Side-chain variation in a helical minibinder against a HicB-like antitoxin domain

The starting design is a minibinder of 94 residues that lays its second and third helices across the target, a HicB-like antitoxin domain-containing protein from Methanomicrobia. All structures here are predicted, and every judgment of binding is computed from them rather than measured.

Target sequence: MKYKVVISKGKDGWYVVECPSIPGCVSQGKNFEEALENIKDAIQGCLAVLNEKIEIKGEEKLMEVAV

Starting design: SPKREKYLKNIISLKTRARAIKSRVLKLRPSEKRSRIIKLYNSLMKQMNMTEKSLKDPGVSAEGLEELNYMTEKHEEQIKIALEAVEELEAEQN

The two are predicted to dock like this:
Amino acid sequence: MKYKVVISKGKDGWYVVECPSIPGCVSQGKNFEEALENIKDAIQGCLAVLNEKIEIKGEEKLMEVAV
Amino acid sequence: SPKREKYLKNIISLKTRARAIKSRVLKLRPSEKRSRIIKLYNSLMKQMNMTEKSLKDPGVSAEGLEELNYMTEKHEEQIKIALEAVEELEAEQN
Repeated sequence: MKYKVVISKGKDGWYVVECPSIPGCVSQGKNFEEALENIKDAIQGCLAVLNEKIEIKGEEKLMEVAV
Repeated sequence: SPKREKYLKNIISLKTRARAIKSRVLKLRPSEKRSRIIKLYNSLMKQMNMTEKSLKDPGVSAEGLEELNYMTEKHEEQIKIALEAVEELEAEQN
């Protein structure tokens, strides 16, 4: 699964990264690679709980697809 | 600075709330839902620790302080999601 992220370098030299499609999903890093690693971790944590909230009703079936 | 002290108080308060959530979830019976909440907690605590460390850096600029407070507000959004998940699981298991 791929997520679009917005990354910027602050005046103090650290990187701030946000995943806009996931509420409250932000991270930072002292360099570009660390910031990307950290936002991946944040996304995985957020999705663990958000995916749990899927509710199947009636004759609906839950299916997963690789993206 | 007065802003740094205020923002530090905010992140410390959030971390205390997160630890309380962790304590509640650890009392529940093992399940995939419980594991997912713990995963969110671990990720969020890591992010909050980084925010706190940056706030404590005496070299942080005024603009940096506001950026870090923005991040704290986003961490709180995730705390609320974690709290809701724990409450739901508690209701399911009790």

Helix 2 of the binder follows a target helix, with K33 and R36 forming salt bridges to target E52, L40 resting on target G45 and V49, and S43 hydrogen bonding to target D41. Helix 3 crosses the target's strands and the loop containing P23 and G24, while the binder's connecting loop reaches target D12 and W14. Each candidate is made from, and compared with, the best design so far, called the template.

The first candidate carries I81→D, and its predicted outcome is a loss of affinity. In helix 3, I81 only grazes target P23 and V49, yet the aspartate variant cannot be placed reliably on the target. A charge is probably costly beside these nonpolar residues. The starting design remains the template.

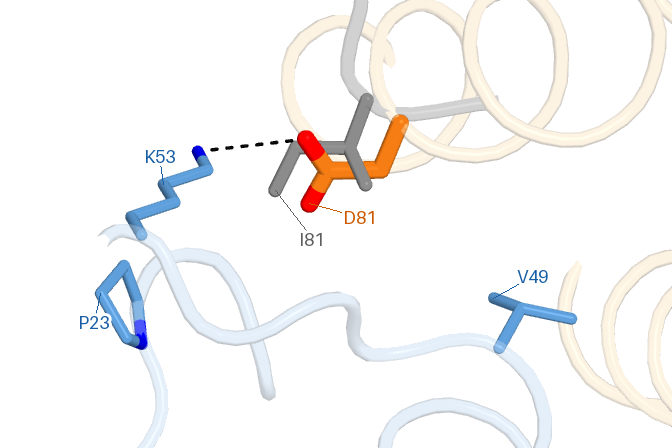
I81→D near target P23, V49 and K53, with the old side chain in gray, the new one in orange and target residues in blue. In every panel, a dashed line is a polar contact in that particular model; the description keeps to bonds found in a majority of the models.

In terms of binding, R36→V presumably makes the binder inferior to the template. The arginine of helix 2 lies against target A48 and pairs with target E52, whereas the valine variant has no dependable bound arrangement. Valine lacks both reach and charge, which may account for the loss.

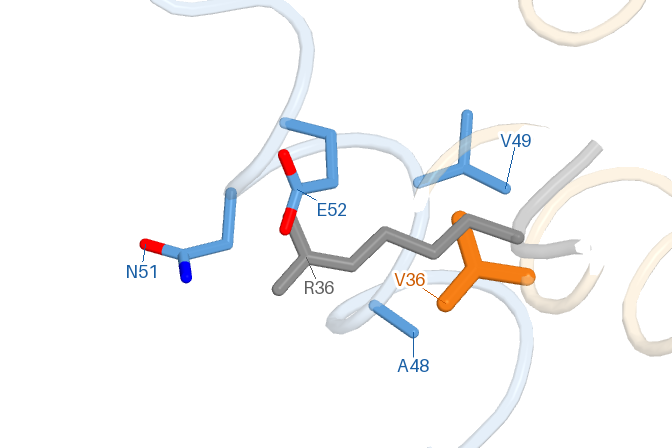
R36→V beside target A48, V49, N51 and E52.

Once L40→A is made, the modelled interaction is strengthened. Leucine touches G45 and V49 on the target helix, and alanine keeps only V49. Binder A85 also gains contact with V49, although R36 loses its packing on target E52 and V60 leaves target W14. A smaller side chain may let the helices settle together more comfortably. This candidate becomes the template.

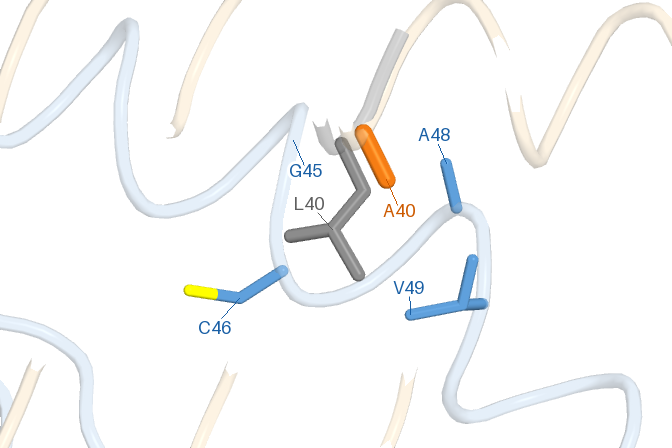
L40→A facing target G45, C46, A48 and V49.

One would expect the candidate with I37→P and K74→T to bind far more weakly than the template. Binder I37 rests on target V49 and binder K74 on target G24 and V26, but no convincing complex emerges after the change. Proline may disrupt helix 2, and threonine shortens the reach from helix 3, though their effects cannot be separated.

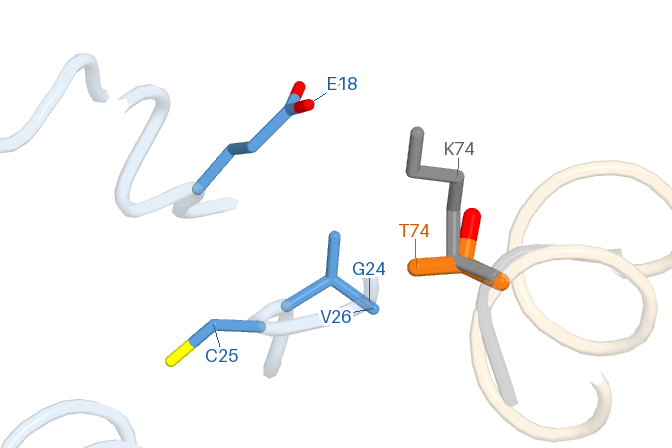
K74→T with target E18, G24, C25 and V26.

In predicted binding, the M50→I variant underperforms the template. From helix 2, methionine spans target Q28 and N38. Isoleucine retains only Q28, and binder Q47 loses its hydrogen bond to target S27. A long, flexible side chain seems to fit here better than a branched one.

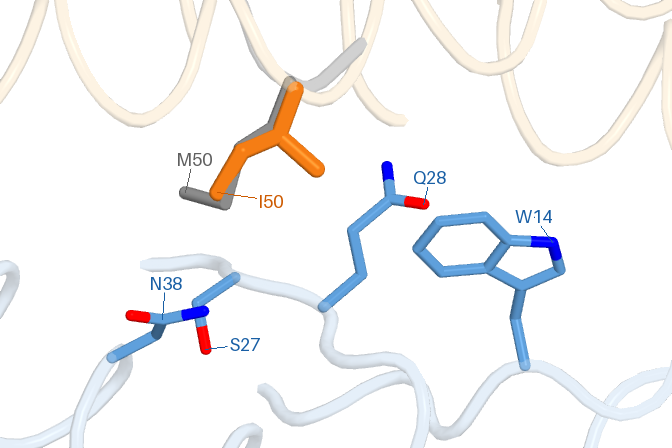
M50→I among target W14, S27, Q28 and N38.

For R36→H combined with E84→F, the prediction is reduced affinity. Histidine still meets target A48 but forms no salt bridge to target E52, and phenylalanine in helix 3 replaces the salt bridge to target K53 with simple packing. Losing either charge pair could be responsible.

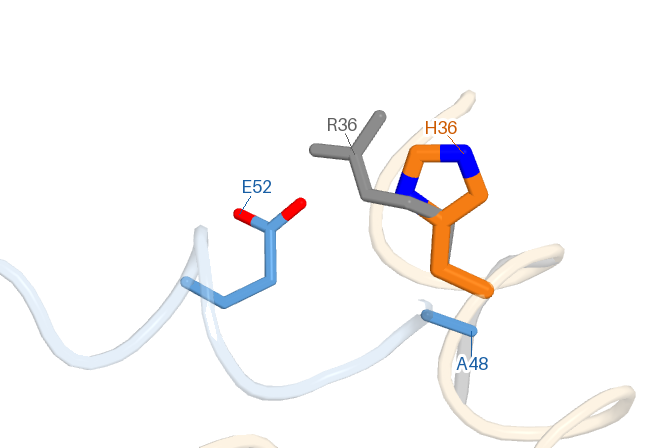
R36→H beside target A48 and E52.

As a binder, the E67→F candidate is presumably inferior to the template. The glutamate of helix 3 brushes target G10, K11 and V16, while phenylalanine settles against V16. That firmer contact does not explain the result.

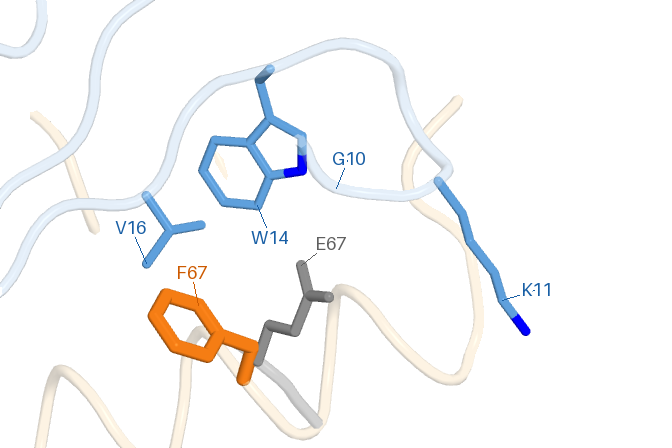
E67→F near target G10, K11, W14 and V16.

With E77→I in place, the computed interaction grows stronger. This helix 3 position gives up a hydrogen bond to the backbone of target G24, but now lies against target P23 as well as G24. Covering the proline ring with a nonpolar side chain appears to be worth more than the polar bond. The mutation joins L40→A in the template.

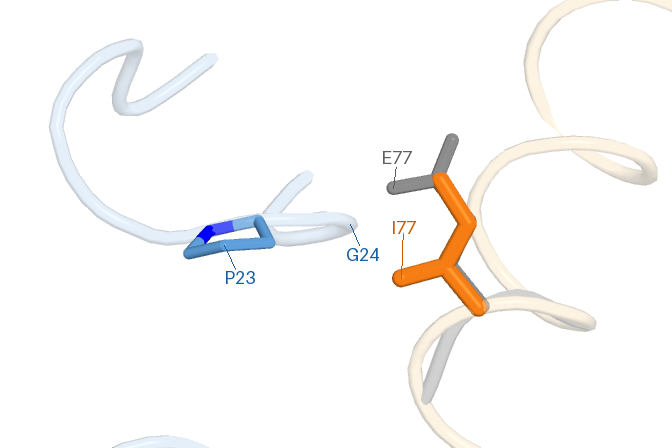
E77→I at target P23 and G24.

The K74→I variant would be expected to bind much more weakly. In the current template, the lysine runs along target G24 and V26 and ends in a salt bridge to target E18. With isoleucine, the binder's placement becomes uncertain, as it does in the earlier candidate containing threonine. The site probably needs both length and a positive tip.

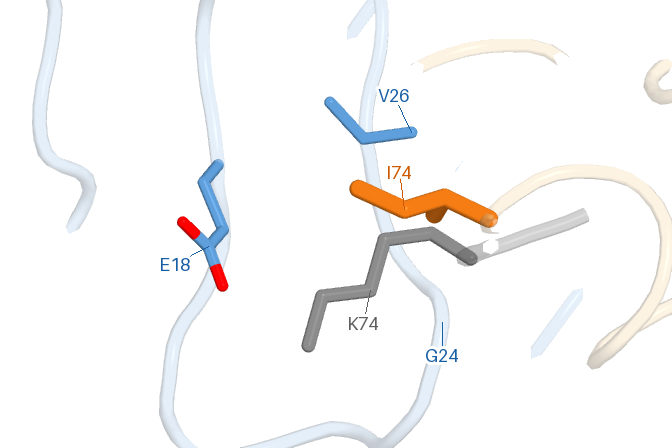
K74→I with target E18, G24 and V26.

Modelled binding of the K39→I variant roughly parallels that of the template. Lysine in helix 2 contacts target Q44 and A48, and isoleucine only A48, while binder Q47 stops packing against target S27. The contact with Q44 seems dispensable, but the mutation is not carried forward.

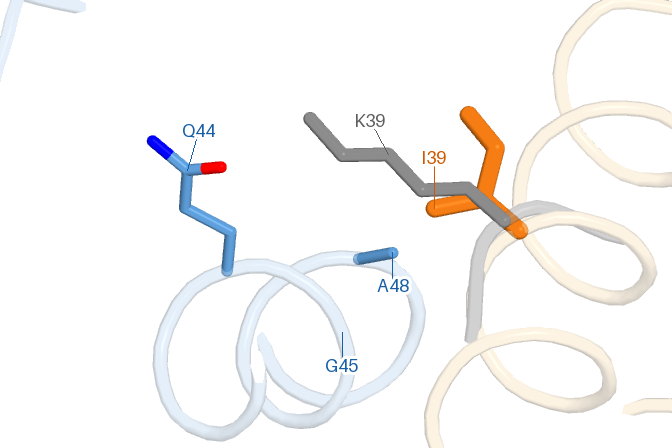
K39→I facing target Q44, G45 and A48.

Pairing S43→V with A85→V gives a predicted loss of affinity. Binder position 43 trades its hydrogen bonds to target D41 for contact with target G45, and position 85 moves from target V49 to E52 and K53. Binder A40 gains G45, but R36 and K39 lose their hold on the target helix. Either the lost polar bonds or the added bulk could be the cause.

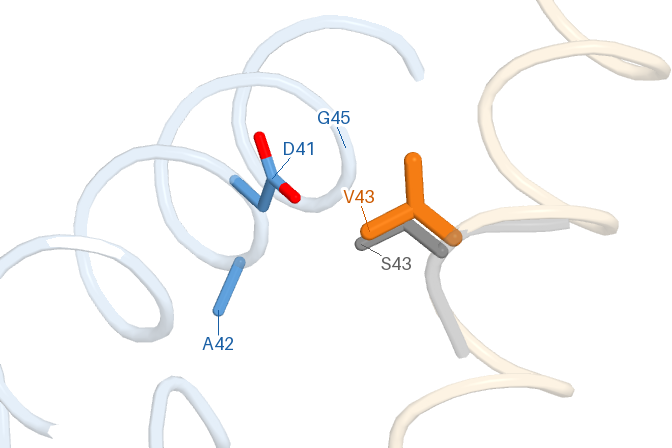
S43→V beside target D41, A42 and G45.

T51→Q presumably leaves the binder far inferior to the template. Both side chains only skim target Q28 from helix 2, so the local contact explains little. Elsewhere, binder Q47, M50 and A85 lose their packing on target S27, Q28 and V49, respectively, which suggests that the longer residue disturbs how the binder sits.

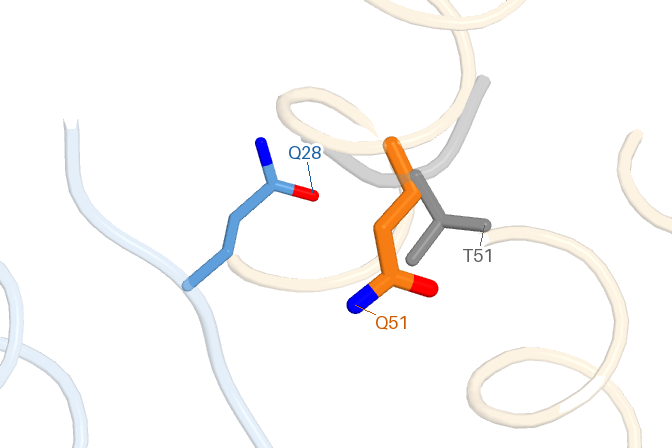
T51→Q next to target Q28.

When R36→H and S43→K are made together, the predicted interaction is severely undermined. Histidine exchanges the salt bridge to target E52 for a hydrogen bond. Lysine replaces serine's hydrogen bonds to target D41 with a salt bridge and also touches target Q44 and G45, while binder K39 and A85 lose their contacts with the target helix. Crowding at position 43 would fit both this candidate and the one containing V43, although neither isolates it.

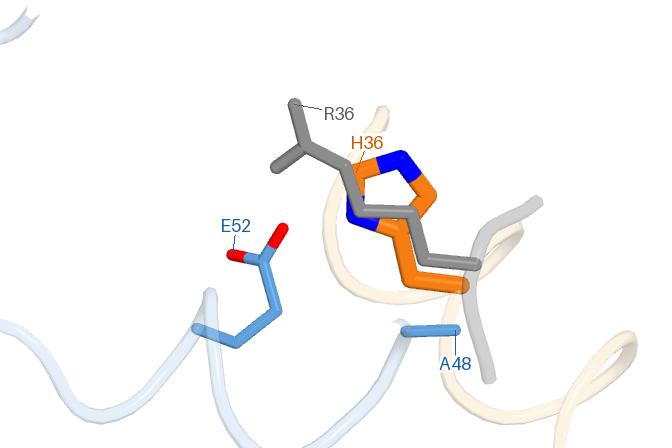
R36→H with target A48 and E52.

One would expect Y70→L to weaken binding relative to the template. The tyrosine of helix 3 hydrogen bonds to target E18, whereas leucine, shorter and without a hydroxyl, finds no lasting partner. Binder K33, R36 and Q47 also lose interactions, so the tyrosine may help position the wider interface.

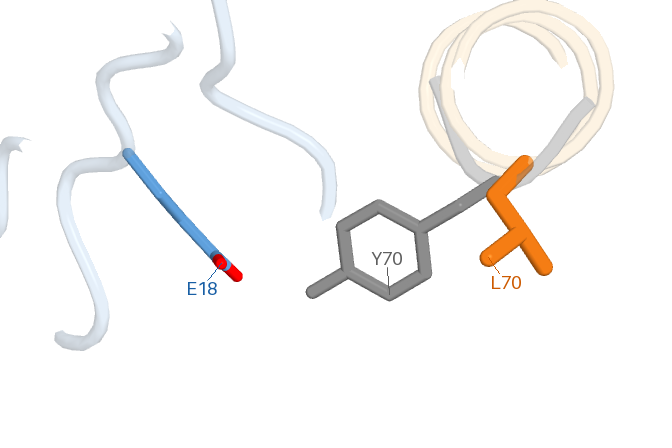
Y70→L near target E18.

The I77→N variant falls far short of the template in computed binding. Asparagine loses target P23 and scarcely reaches G24. Binder V60 and L68 gain contact with target W14, while K39 leaves target A48. Both polar residues examined at position 77 fare worse than isoleucine, supporting a preference for nonpolar cover on this target loop.

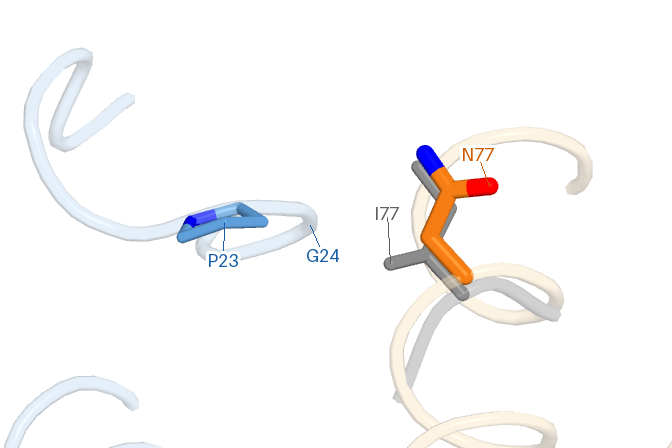
I77→N at target P23 and G24.

For V60→M, the predicted outcome is essentially unchanged affinity. In the binder's loop, methionine rests on target D12, which valine hardly reaches, and binder L68 and M71 gain contact with target W14. These additions at the edge of the interface apparently count for little, and the template keeps valine.

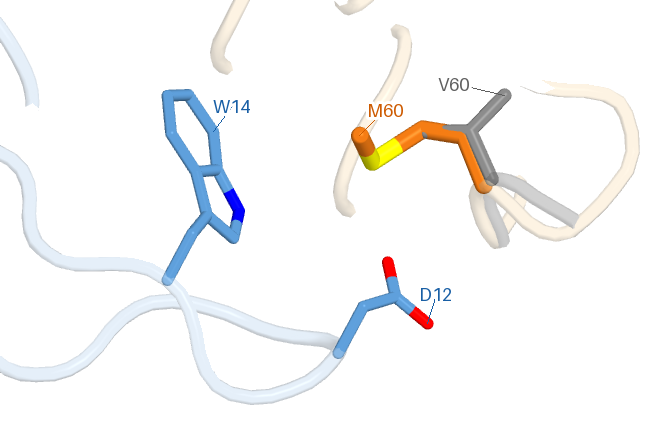
V60→M beside target D12 and W14.

Together, Q47→R and M71→L presumably make the binder far superior to the template. Arginine in helix 2 keeps glutamine's packing on target S27 and A42 without its hydrogen bond, and leucine in helix 3 keeps target V26 and Q28 while releasing S27. Binder T51 gains a hydrogen bond to target Q28 and L68 meets target W14, whereas K33 and I81 lose packing on target E52 and L50, respectively. The pair may seat the binder better over the strands, but the contacts do not explain so large a gain, and neither mutation can be credited alone. Both are retained.

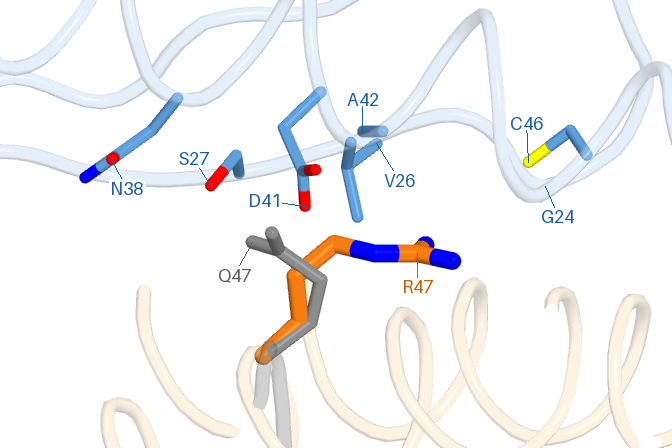
Q47→R among target G24, V26, S27, N38, D41, A42 and C46.

The best design of the series thus combines L40→A, Q47→R, M71→L and E77→I. Its interface is modelled with confidence, and it is predicted to bind far better than the starting design.

Final design: SPKREKYLKNIISLKTRARAIKSRVLKLRPSEKRSRIIKAYNSLMKRMNMTEKSLKDPGVSAEGLEELNYLTEKHEIQIKIALEAVEELEAEQN

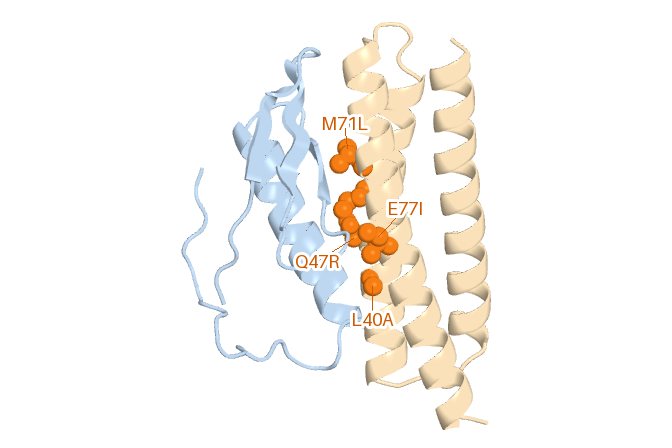
The final complex, with the target in pale blue, the binder in pale orange and side chains that differ from the start as orange spheres.

Along the target helix, the predictions favor small binder residues flanked by longer ones. Alanine suits position 40, joining I37, I81 and A85 around target V49, and serine at 43 supplies a hydrogen bond to target D41. On either side, arginine at 36 reaches target E52 and methionine at 50 spans target Q28 and N38.

Over the target's strands and the adjoining loop, the predictions favor arginine at binder position 47 together with leucine at 71, a compact threonine at 51, tyrosine at 70 for target E18, lysine at 74 across target G24 and V26, and nonpolar isoleucine at 77 against target P23. Binder positions 39 and 60 tolerate the substitutions examined. The predictions disfavor shortening the side chains at 36, 50, 70 and 74, polar residues at 77, aspartate at 81, glutamine at 51 and phenylalanine at 67. With less certainty, since the evidence comes from paired mutations, they also argue against bulk at 43 and proline within helix 2.